# Interface mutations in a minibinder against a VapC family toxin

The target is a VapC family toxin of a type II toxin-antitoxin system from the DPANN group: MGYLIDTSILIEIENNNHRIIEEIEKLRHSAETNLFISIFNFCEIYYGAINKNEKNKSKTVERLNEYDLLNTTQKTGKIFCELLCELKKAGKLIPYFDLFIAAIAVENNLTLITGDNHFRNISRLHQVILTI

The starting design is a 93-residue minibinder: MKLNKDDPHFPMIMFMVSFLMAKDPKYKEKYKEVKDDEDKLVEAAEEFLIDRGEDPKDSNGVQVVLAFEFSQQFGNKNDNRVSVKDFLKAIES

Folding the sequences together gives this model.
Amino acid sequence: MGYLIDTSILIEIENNNHRIIEEIEKLRHSAETNLFISIFNFCEIYYGAINKNEKNKSKTVERLNEYDLLNTTQKTGKIFCELLCELKKAGKLIPYFDLFIAAIAVENNLTLITGDNHFRNISRLHQVILTI
Amino acid sequence: MKLNKDDPHFPMIMFMVSFLMAKDPKYKEKYKEVKDDEDKLVEAAEEFLIDRGEDPKDSNGVQVVLAFEFSQQFGNKNDNRVSVKDFLKAIES
């Protein structure tokens, strides 16, 4: 069992939010697991860094390298469609990039760590929502 | 037919479209010409999306197409692990 770290939490880690960092360490210690990010989370953070300056880019790349990076598969697409149908029936749609991140977490049996409450609408998704 | 610059996903959309244009035989020279001009880059991105059958104003439609096409650049269908080193090399080229 492992954790997929959402962009909202990655931003807090980048900003040295000690409370968030301690929460992540507690979760990792209890589960003896790797931390993952998706290619979408990576690109969100990387894009923000390259728009600032070269030193920020280098530090961000160094820290992102500590995560195991996950891409999609064709199975991700199937899970995405299943989650989309569920959310449409409930009238609780979320942005499609976020739904892809959730599909990757479900596919890989990972718990999503996020600061965003809209993931609560996905019952198949194991998640830990941290207050930011 | 315009991308919504106020879309919270606009930066990610532009990043992924730019990456795909830079590798597309039809668009790679256009990308080199316009990459430093934000307005012209957005116009090229809109043309790229329209050529792929997408409406740039449909943010979720654009997101799903980009998610699949961008992902296809970085692995095989049976293995979802990506080397961070190889991924960085690809997106920085």

The site on the target includes a helical face from Ile39 to Tyr47, a strand and loop from Asp68 to Thr73, and an aromatic patch of Tyr96, Phe97 and Phe100. All structures and outcomes here are a model's predictions, plausible but untested by experiment. Each variant mutates the parent, meaning the best binder design so far, and is compared with it.

## p.Phe70Glu

The mutation p.Phe70Glu is predicted to be very harmful. In the parent, Phe70 of helix 4 rests against target Ile39 and Cys43. The variant cannot be placed reliably on the target, plausibly because burying a carboxylate against this nonpolar surface is costly.

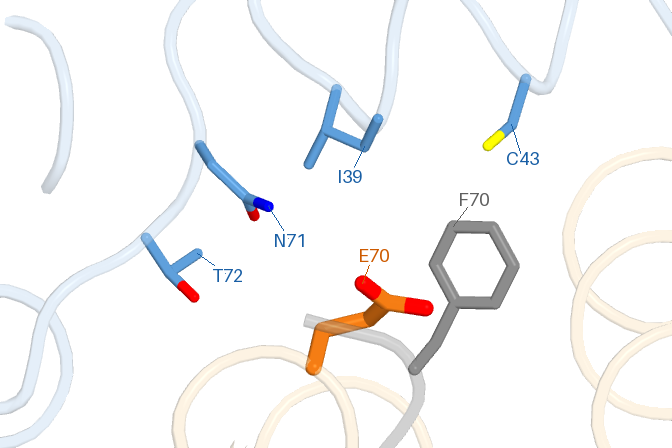
p.Phe70Glu, with the old side chain gray, the new one orange, and target Ile39, Cys43, Asn71 and Thr72 blue. These views use one predicted model apiece and draw its polar contacts as dashes; only those that persist from model to model count as bonds in the text.

## p.Val64Asn/p.Ser71Ile

Predicted binding is weaker with p.Val64Asn/p.Ser71Ile. In helix 4, residue 64 leaves target Phe80 and Phe100 for Tyr96. Ile71 reaches target Phe100 but lacks the serine's hydrogen bonds to Asn71 and Thr72, and binder Phe70 loses its packing. Either reversal of polarity could be responsible.

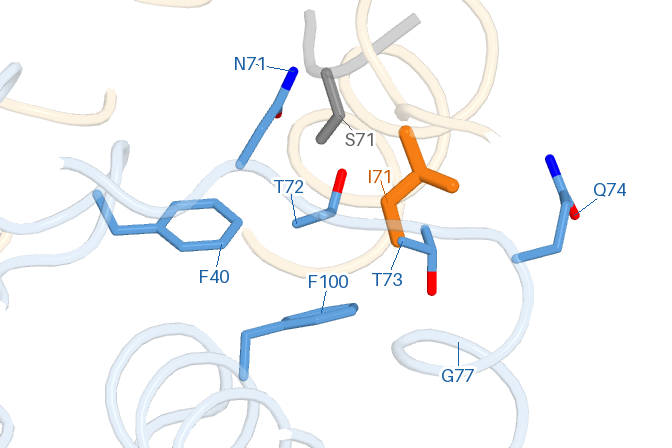
p.Ser71Ile beside target Asn71, Thr72 and Phe100.

## p.Phe68Met/p.Asn80Ser

The pair p.Phe68Met/p.Asn80Ser is predicted to be helpful and is carried forward. In helix 4, Phe68 lies against target Gly77 and Phe100, whereas methionine only grazes Phe100. In the binder loop, Ser80 keeps the backbone pairing with target Asn71 and the hydrogen bond to Asn108, while releasing Thr73. Binder Ile13 gains target Phe97, but the contacts do not clearly explain the improvement.

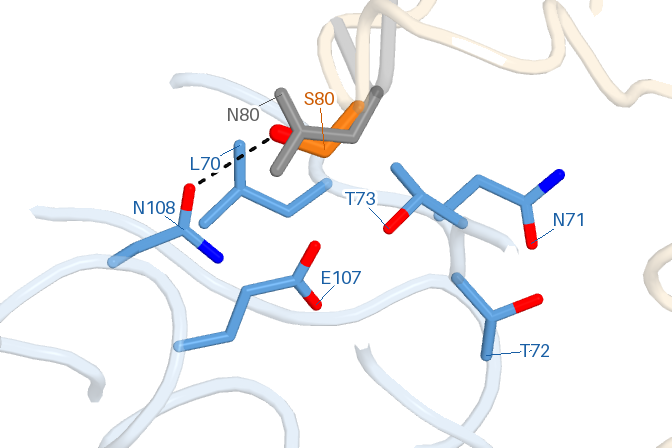
p.Asn80Ser with target Asn71, Thr73 and Asn108.

## p.Met12Ala

With p.Met12Ala, predicted binding is stronger, and this variant becomes the parent. Met12 in helix 1 spans target Phe40, Cys43, Glu44 and Phe97; alanine retains only Glu44 and Phe97. Meanwhile, binder His9 gains a hydrogen bond to target Glu44, and binder Met14 meets target Tyr47. A smaller side chain may let the helix settle more favorably, despite touching less itself.

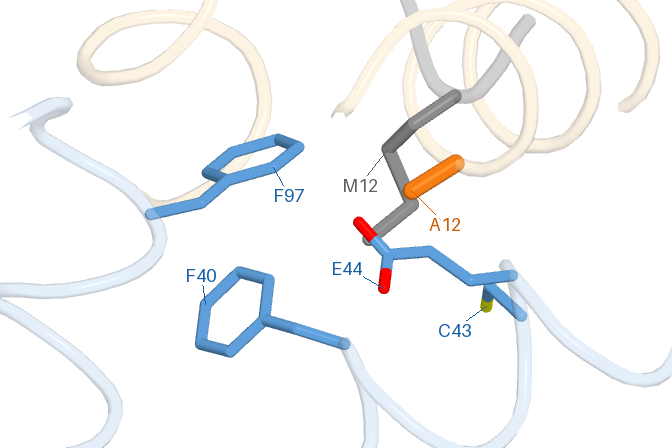
p.Met12Ala facing target Phe40, Cys43, Glu44 and Phe97.

## p.Asn60Phe/p.Ser80Ala

Combining p.Asn60Phe/p.Ser80Ala makes predicted binding much weaker. Phe60 in helix 4 spreads over target Ile94, Pro95 and Tyr96, but forfeits the asparagine's hydrogen bond to the Tyr96 backbone. Binder Ala80 keeps its backbone pairing yet has no hydroxyl for target Asn108. The added nonpolar contact apparently cannot repay these polar losses.

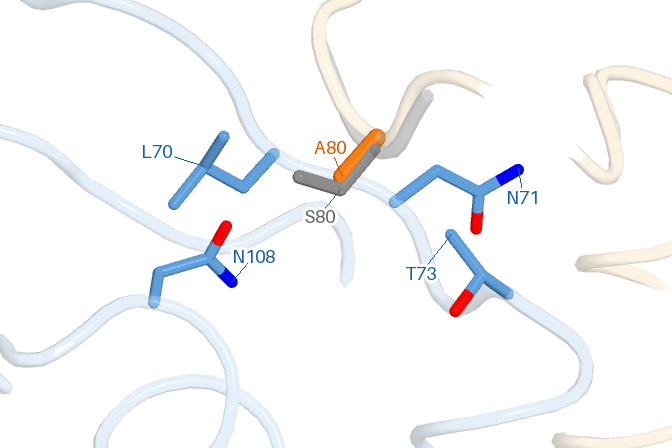
p.Ser80Ala near target Asn71 and Asn108.

## p.Lys85Glu

The charge reversal p.Lys85Glu is predicted to be harmless but no improvement, so the parent stays. Lys85 in helix 5 only brushes target Asn65, and glutamate makes no lasting contact. This peripheral location probably explains the tolerance.

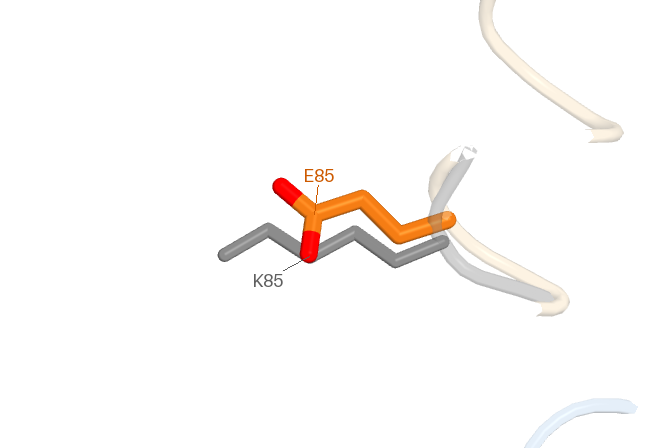
p.Lys85Glu, with no target residue near enough to be drawn.

## p.Phe10Leu/p.Val82Leu/p.Val84Met

Together, p.Phe10Leu/p.Val82Leu/p.Val84Met are predicted to be helpful, and all pass into the new parent. Residue 10 in helix 1 stays clear of the target, while loop residue Leu82 preserves the backbone pairing with target Leu69. Met84 in helix 5 adds target Phe42 to the valine's contacts with Asn65 and Leu69. Binder Ile91 also reaches target Phe42, and binder Phe74 gains a backbone hydrogen bond with target Asn71. Longer side chains may fill this region better, although no mutation can be credited alone.

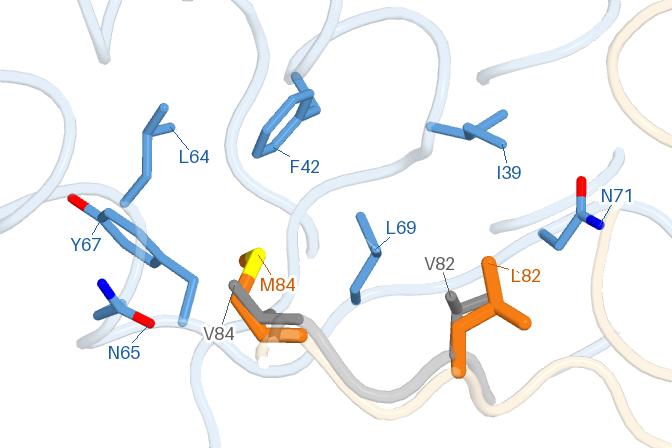
p.Val82Leu and p.Val84Met among target Phe42, Asn65, Leu69 and Asn71.

## p.Phe15Leu/p.Leu82Ile

Predicted binding is essentially unchanged by p.Phe15Leu/p.Leu82Ile, which is not retained. Leu15 in helix 1 meets target Cys43, Tyr46 and Tyr47 just as phenylalanine does, and binder Ile82 maintains the interactions with target Leu69 and Asn71. Both positions seem to accept another hydrophobic shape.

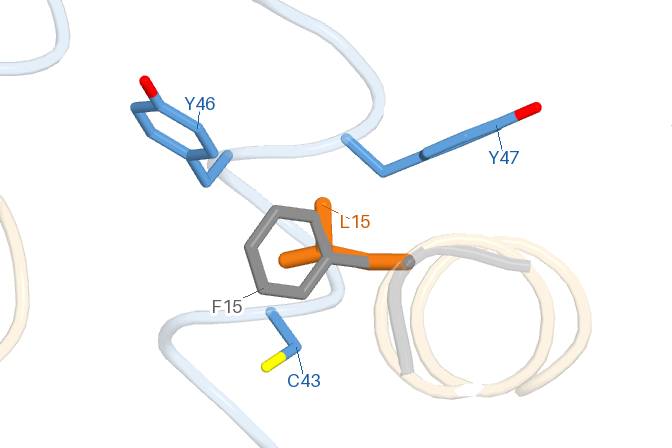
p.Phe15Leu opposite target Cys43, Tyr46 and Tyr47.

## p.Ala12Val/p.Leu41Ile/p.Phe74Trp

The combination p.Ala12Val/p.Leu41Ile/p.Phe74Trp is predicted to be strongly harmful. Binder Val12 touches the same target residues as alanine, but its branch may crowd them. In the loop, Trp74 loses the backbone hydrogen bond with target Asn71, while residue 41 in helix 3 gives up a marginal contact with target Tyr47. Their contributions cannot be separated.

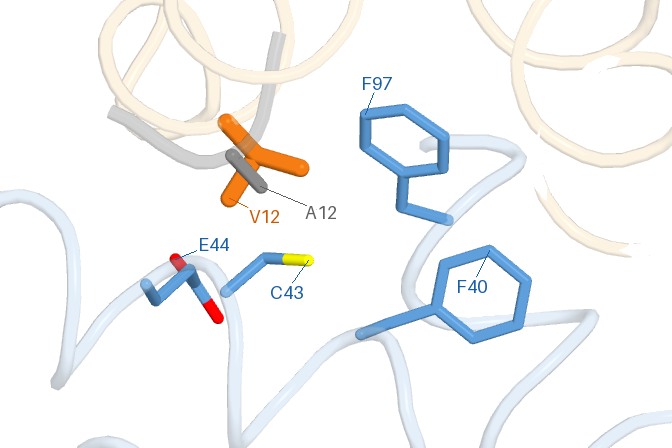
p.Ala12Val with target Phe40, Cys43, Glu44 and Phe97.

## p.Ala12Met/p.Leu82Ile/p.Phe87Ile

Predicted binding is far weaker for p.Ala12Met/p.Leu82Ile/p.Phe87Ile. Binder Met12 regains target Phe40, while binder His9 and Met14 lose their respective links to target Glu44 and Tyr47, again suggesting that bulk displaces helix 1. Binder Ile82 keeps its partners. So does Ile87 in helix 5, though it may fill the space by target Ile39, Phe42 and Leu69 less completely than a ring.

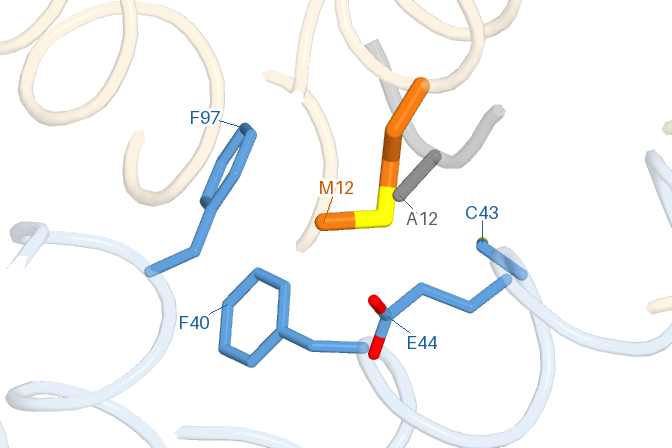
p.Ala12Met beside target Phe40, Cys43, Glu44 and Phe97.

## p.Gln63Tyr

On its own, p.Gln63Tyr is predicted to be harmful. Gln63 in helix 4 hydrogen-bonds to the backbone of target Tyr96 and Phe97. Tyrosine still leans on Phe97 but loses that bonding, and some helix 1 contacts disappear too. This aromatic patch appears to need a well-placed polar partner for its exposed backbone.

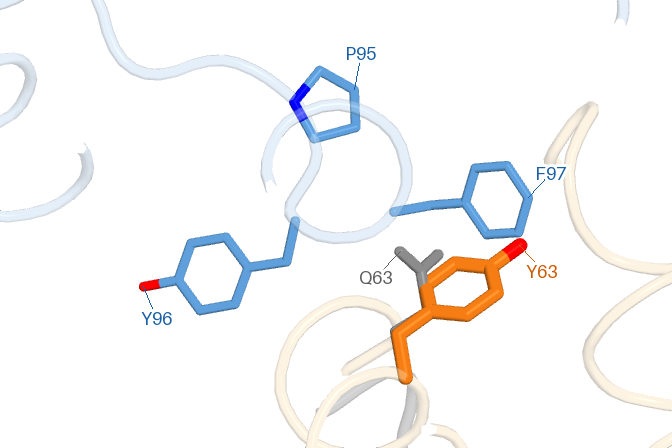
p.Gln63Tyr near target Pro95, Tyr96 and Phe97.

## p.Ala12His/p.Phe70Gln/p.Ser80Met

The variant p.Ala12His/p.Phe70Gln/p.Ser80Met has much weaker predicted binding. Its His12 reaches target Phe40, while its Met16 loses target Phe40, Cys43 and Phe97. Binder Gln70 retains target Ile39 but not Cys43, and binder Met80 touches target Asn108 without hydrogen-bonding to it. Crowding, reduced hydrophobic cover and the missing bond could all contribute.

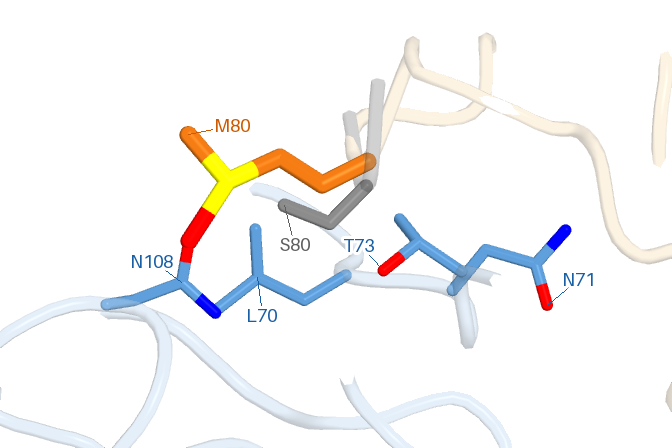
p.Ser80Met with target Asn71, Thr73 and Asn108.

## p.Met14Tyr/p.Asn78Tyr/p.Arg81Pro

Introducing p.Met14Tyr/p.Asn78Tyr/p.Arg81Pro is predicted to be harmful. Binder Tyr14 still meets target Tyr47, and binder Pro81 still meets target Phe36 and Leu70, while residue 78 loses its faint contact with target Thr73. However, the binder loop no longer pairs with the backbone of target Asn71 and Gln74. Proline restricts backbone geometry and may distort this loop, though Tyr78 could also do so.

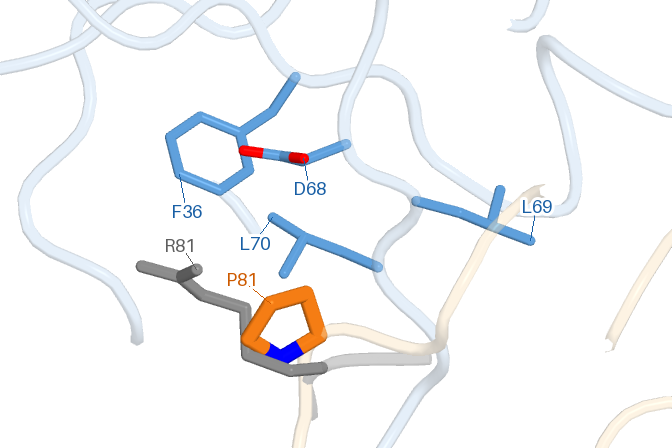
p.Arg81Pro alongside target Phe36, Asp68, Leu69 and Leu70.

## p.Pro11Gly/p.Gln63Phe/p.Ser80Gln

With p.Pro11Gly/p.Gln63Phe/p.Ser80Gln, predicted binding is weaker. Gly11 in helix 1 nearly loses the proline's contact with target Tyr47. Binder Phe63 sits among target Phe40, Tyr96, Phe97 and Phe100, but its ring cannot replace glutamine's hydrogen bonds. These losses seem to outweigh any benefit from the new bonds between binder Gln80 and target Asn71 and Glu107.

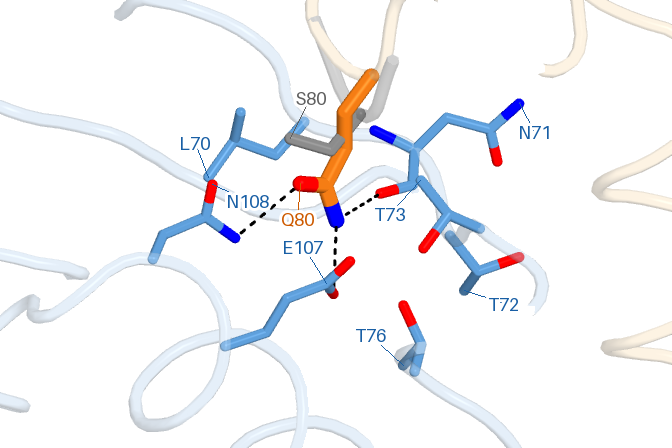
p.Ser80Gln among target Asn71, Thr73, Glu107 and Asn108.

## p.Gln63Ile/p.Phe87Ile

The pair p.Gln63Ile/p.Phe87Ile is predicted to be very harmful. Binder Ile63 trades hydrogen bonds with the target backbone for nonpolar contact with target Tyr96, Phe97 and Phe100. Binder Ile87 again keeps its neighbors, yet its recurrence in a large loss suggests, without proving, that the phenylalanine ring matters.

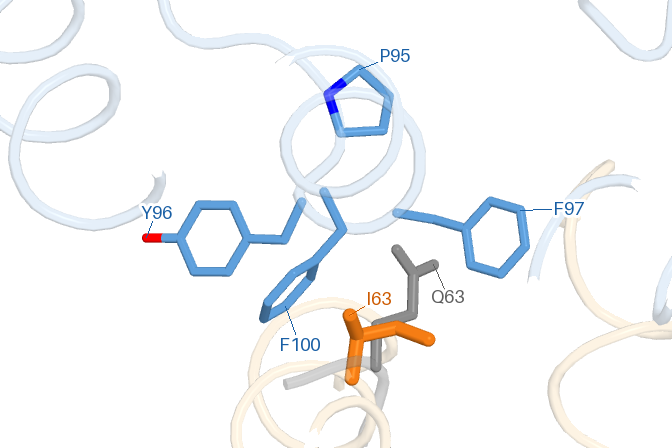
p.Gln63Ile facing target Pro95, Tyr96, Phe97 and Phe100.

## p.Ala67Met/p.Lys77Tyr/p.Asn78Gln

Predicted binding is weaker after p.Ala67Met/p.Lys77Tyr/p.Asn78Gln. Met67 in helix 4 adds target Phe97 to the alanine's contacts with Phe40 and Phe100, but binder His9, Ile13 and Met16 shed contacts, possibly through crowding. In the loop, Tyr77 loses the backbone pairing with target Gln74, another possible cause, while Gln78 remains marginal.

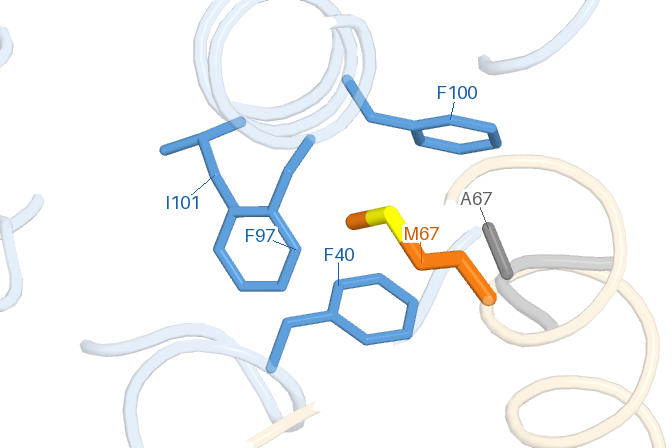
p.Ala67Met with target Phe40, Phe97, Phe100 and Ile101.

## The design carrying p.Phe10Leu/p.Met12Ala/p.Phe68Met/p.Asn80Ser/p.Val82Leu/p.Val84Met

The best design overall has a confidently modelled interface and much stronger predicted binding than the starting design: MKLNKDDPHLPAIMFMVSFLMAKDPKYKEKYKEVKDDEDKLVEAAEEFLIDRGEDPKDSNGVQVVLAMEFSQQFGNKNDSRLSMKDFLKAIES

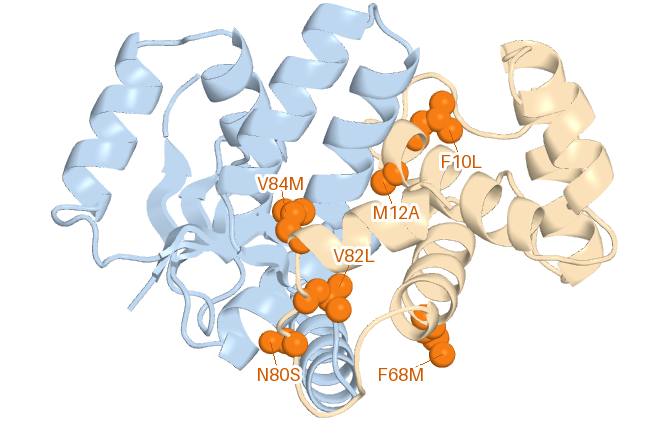
The final complex, with the target pale blue, the binder pale orange, and side chains that differ from the start as orange spheres.

Against the target's helical face, the predictions favor hydrophobic side chains of fitting size. These include the binder's Phe70 and probably Phe87, with phenylalanine or leucine at 15. Met84 belongs to a favorable combination. Binder position 12 does best with alanine, and every variant that enlarges it fares much worse, although always alongside other mutations.

Elsewhere, the predictions favor specific hydrogen bonds. The amides of binder Gln63 and probably Asn60 suit the target backbone at Tyr96 and Phe97. The binder loop pairs with target Leu69, Asn71 and Gln74, with leucine or isoleucine accepted at binder position 82 and Ser80 reaching target Asn108.

The predictions argue against charge at binder position 70, bulk at 12, changes that disturb the loop's backbone pairing, and the exchange of hydrogen-bonding side chains for extra hydrophobic contact.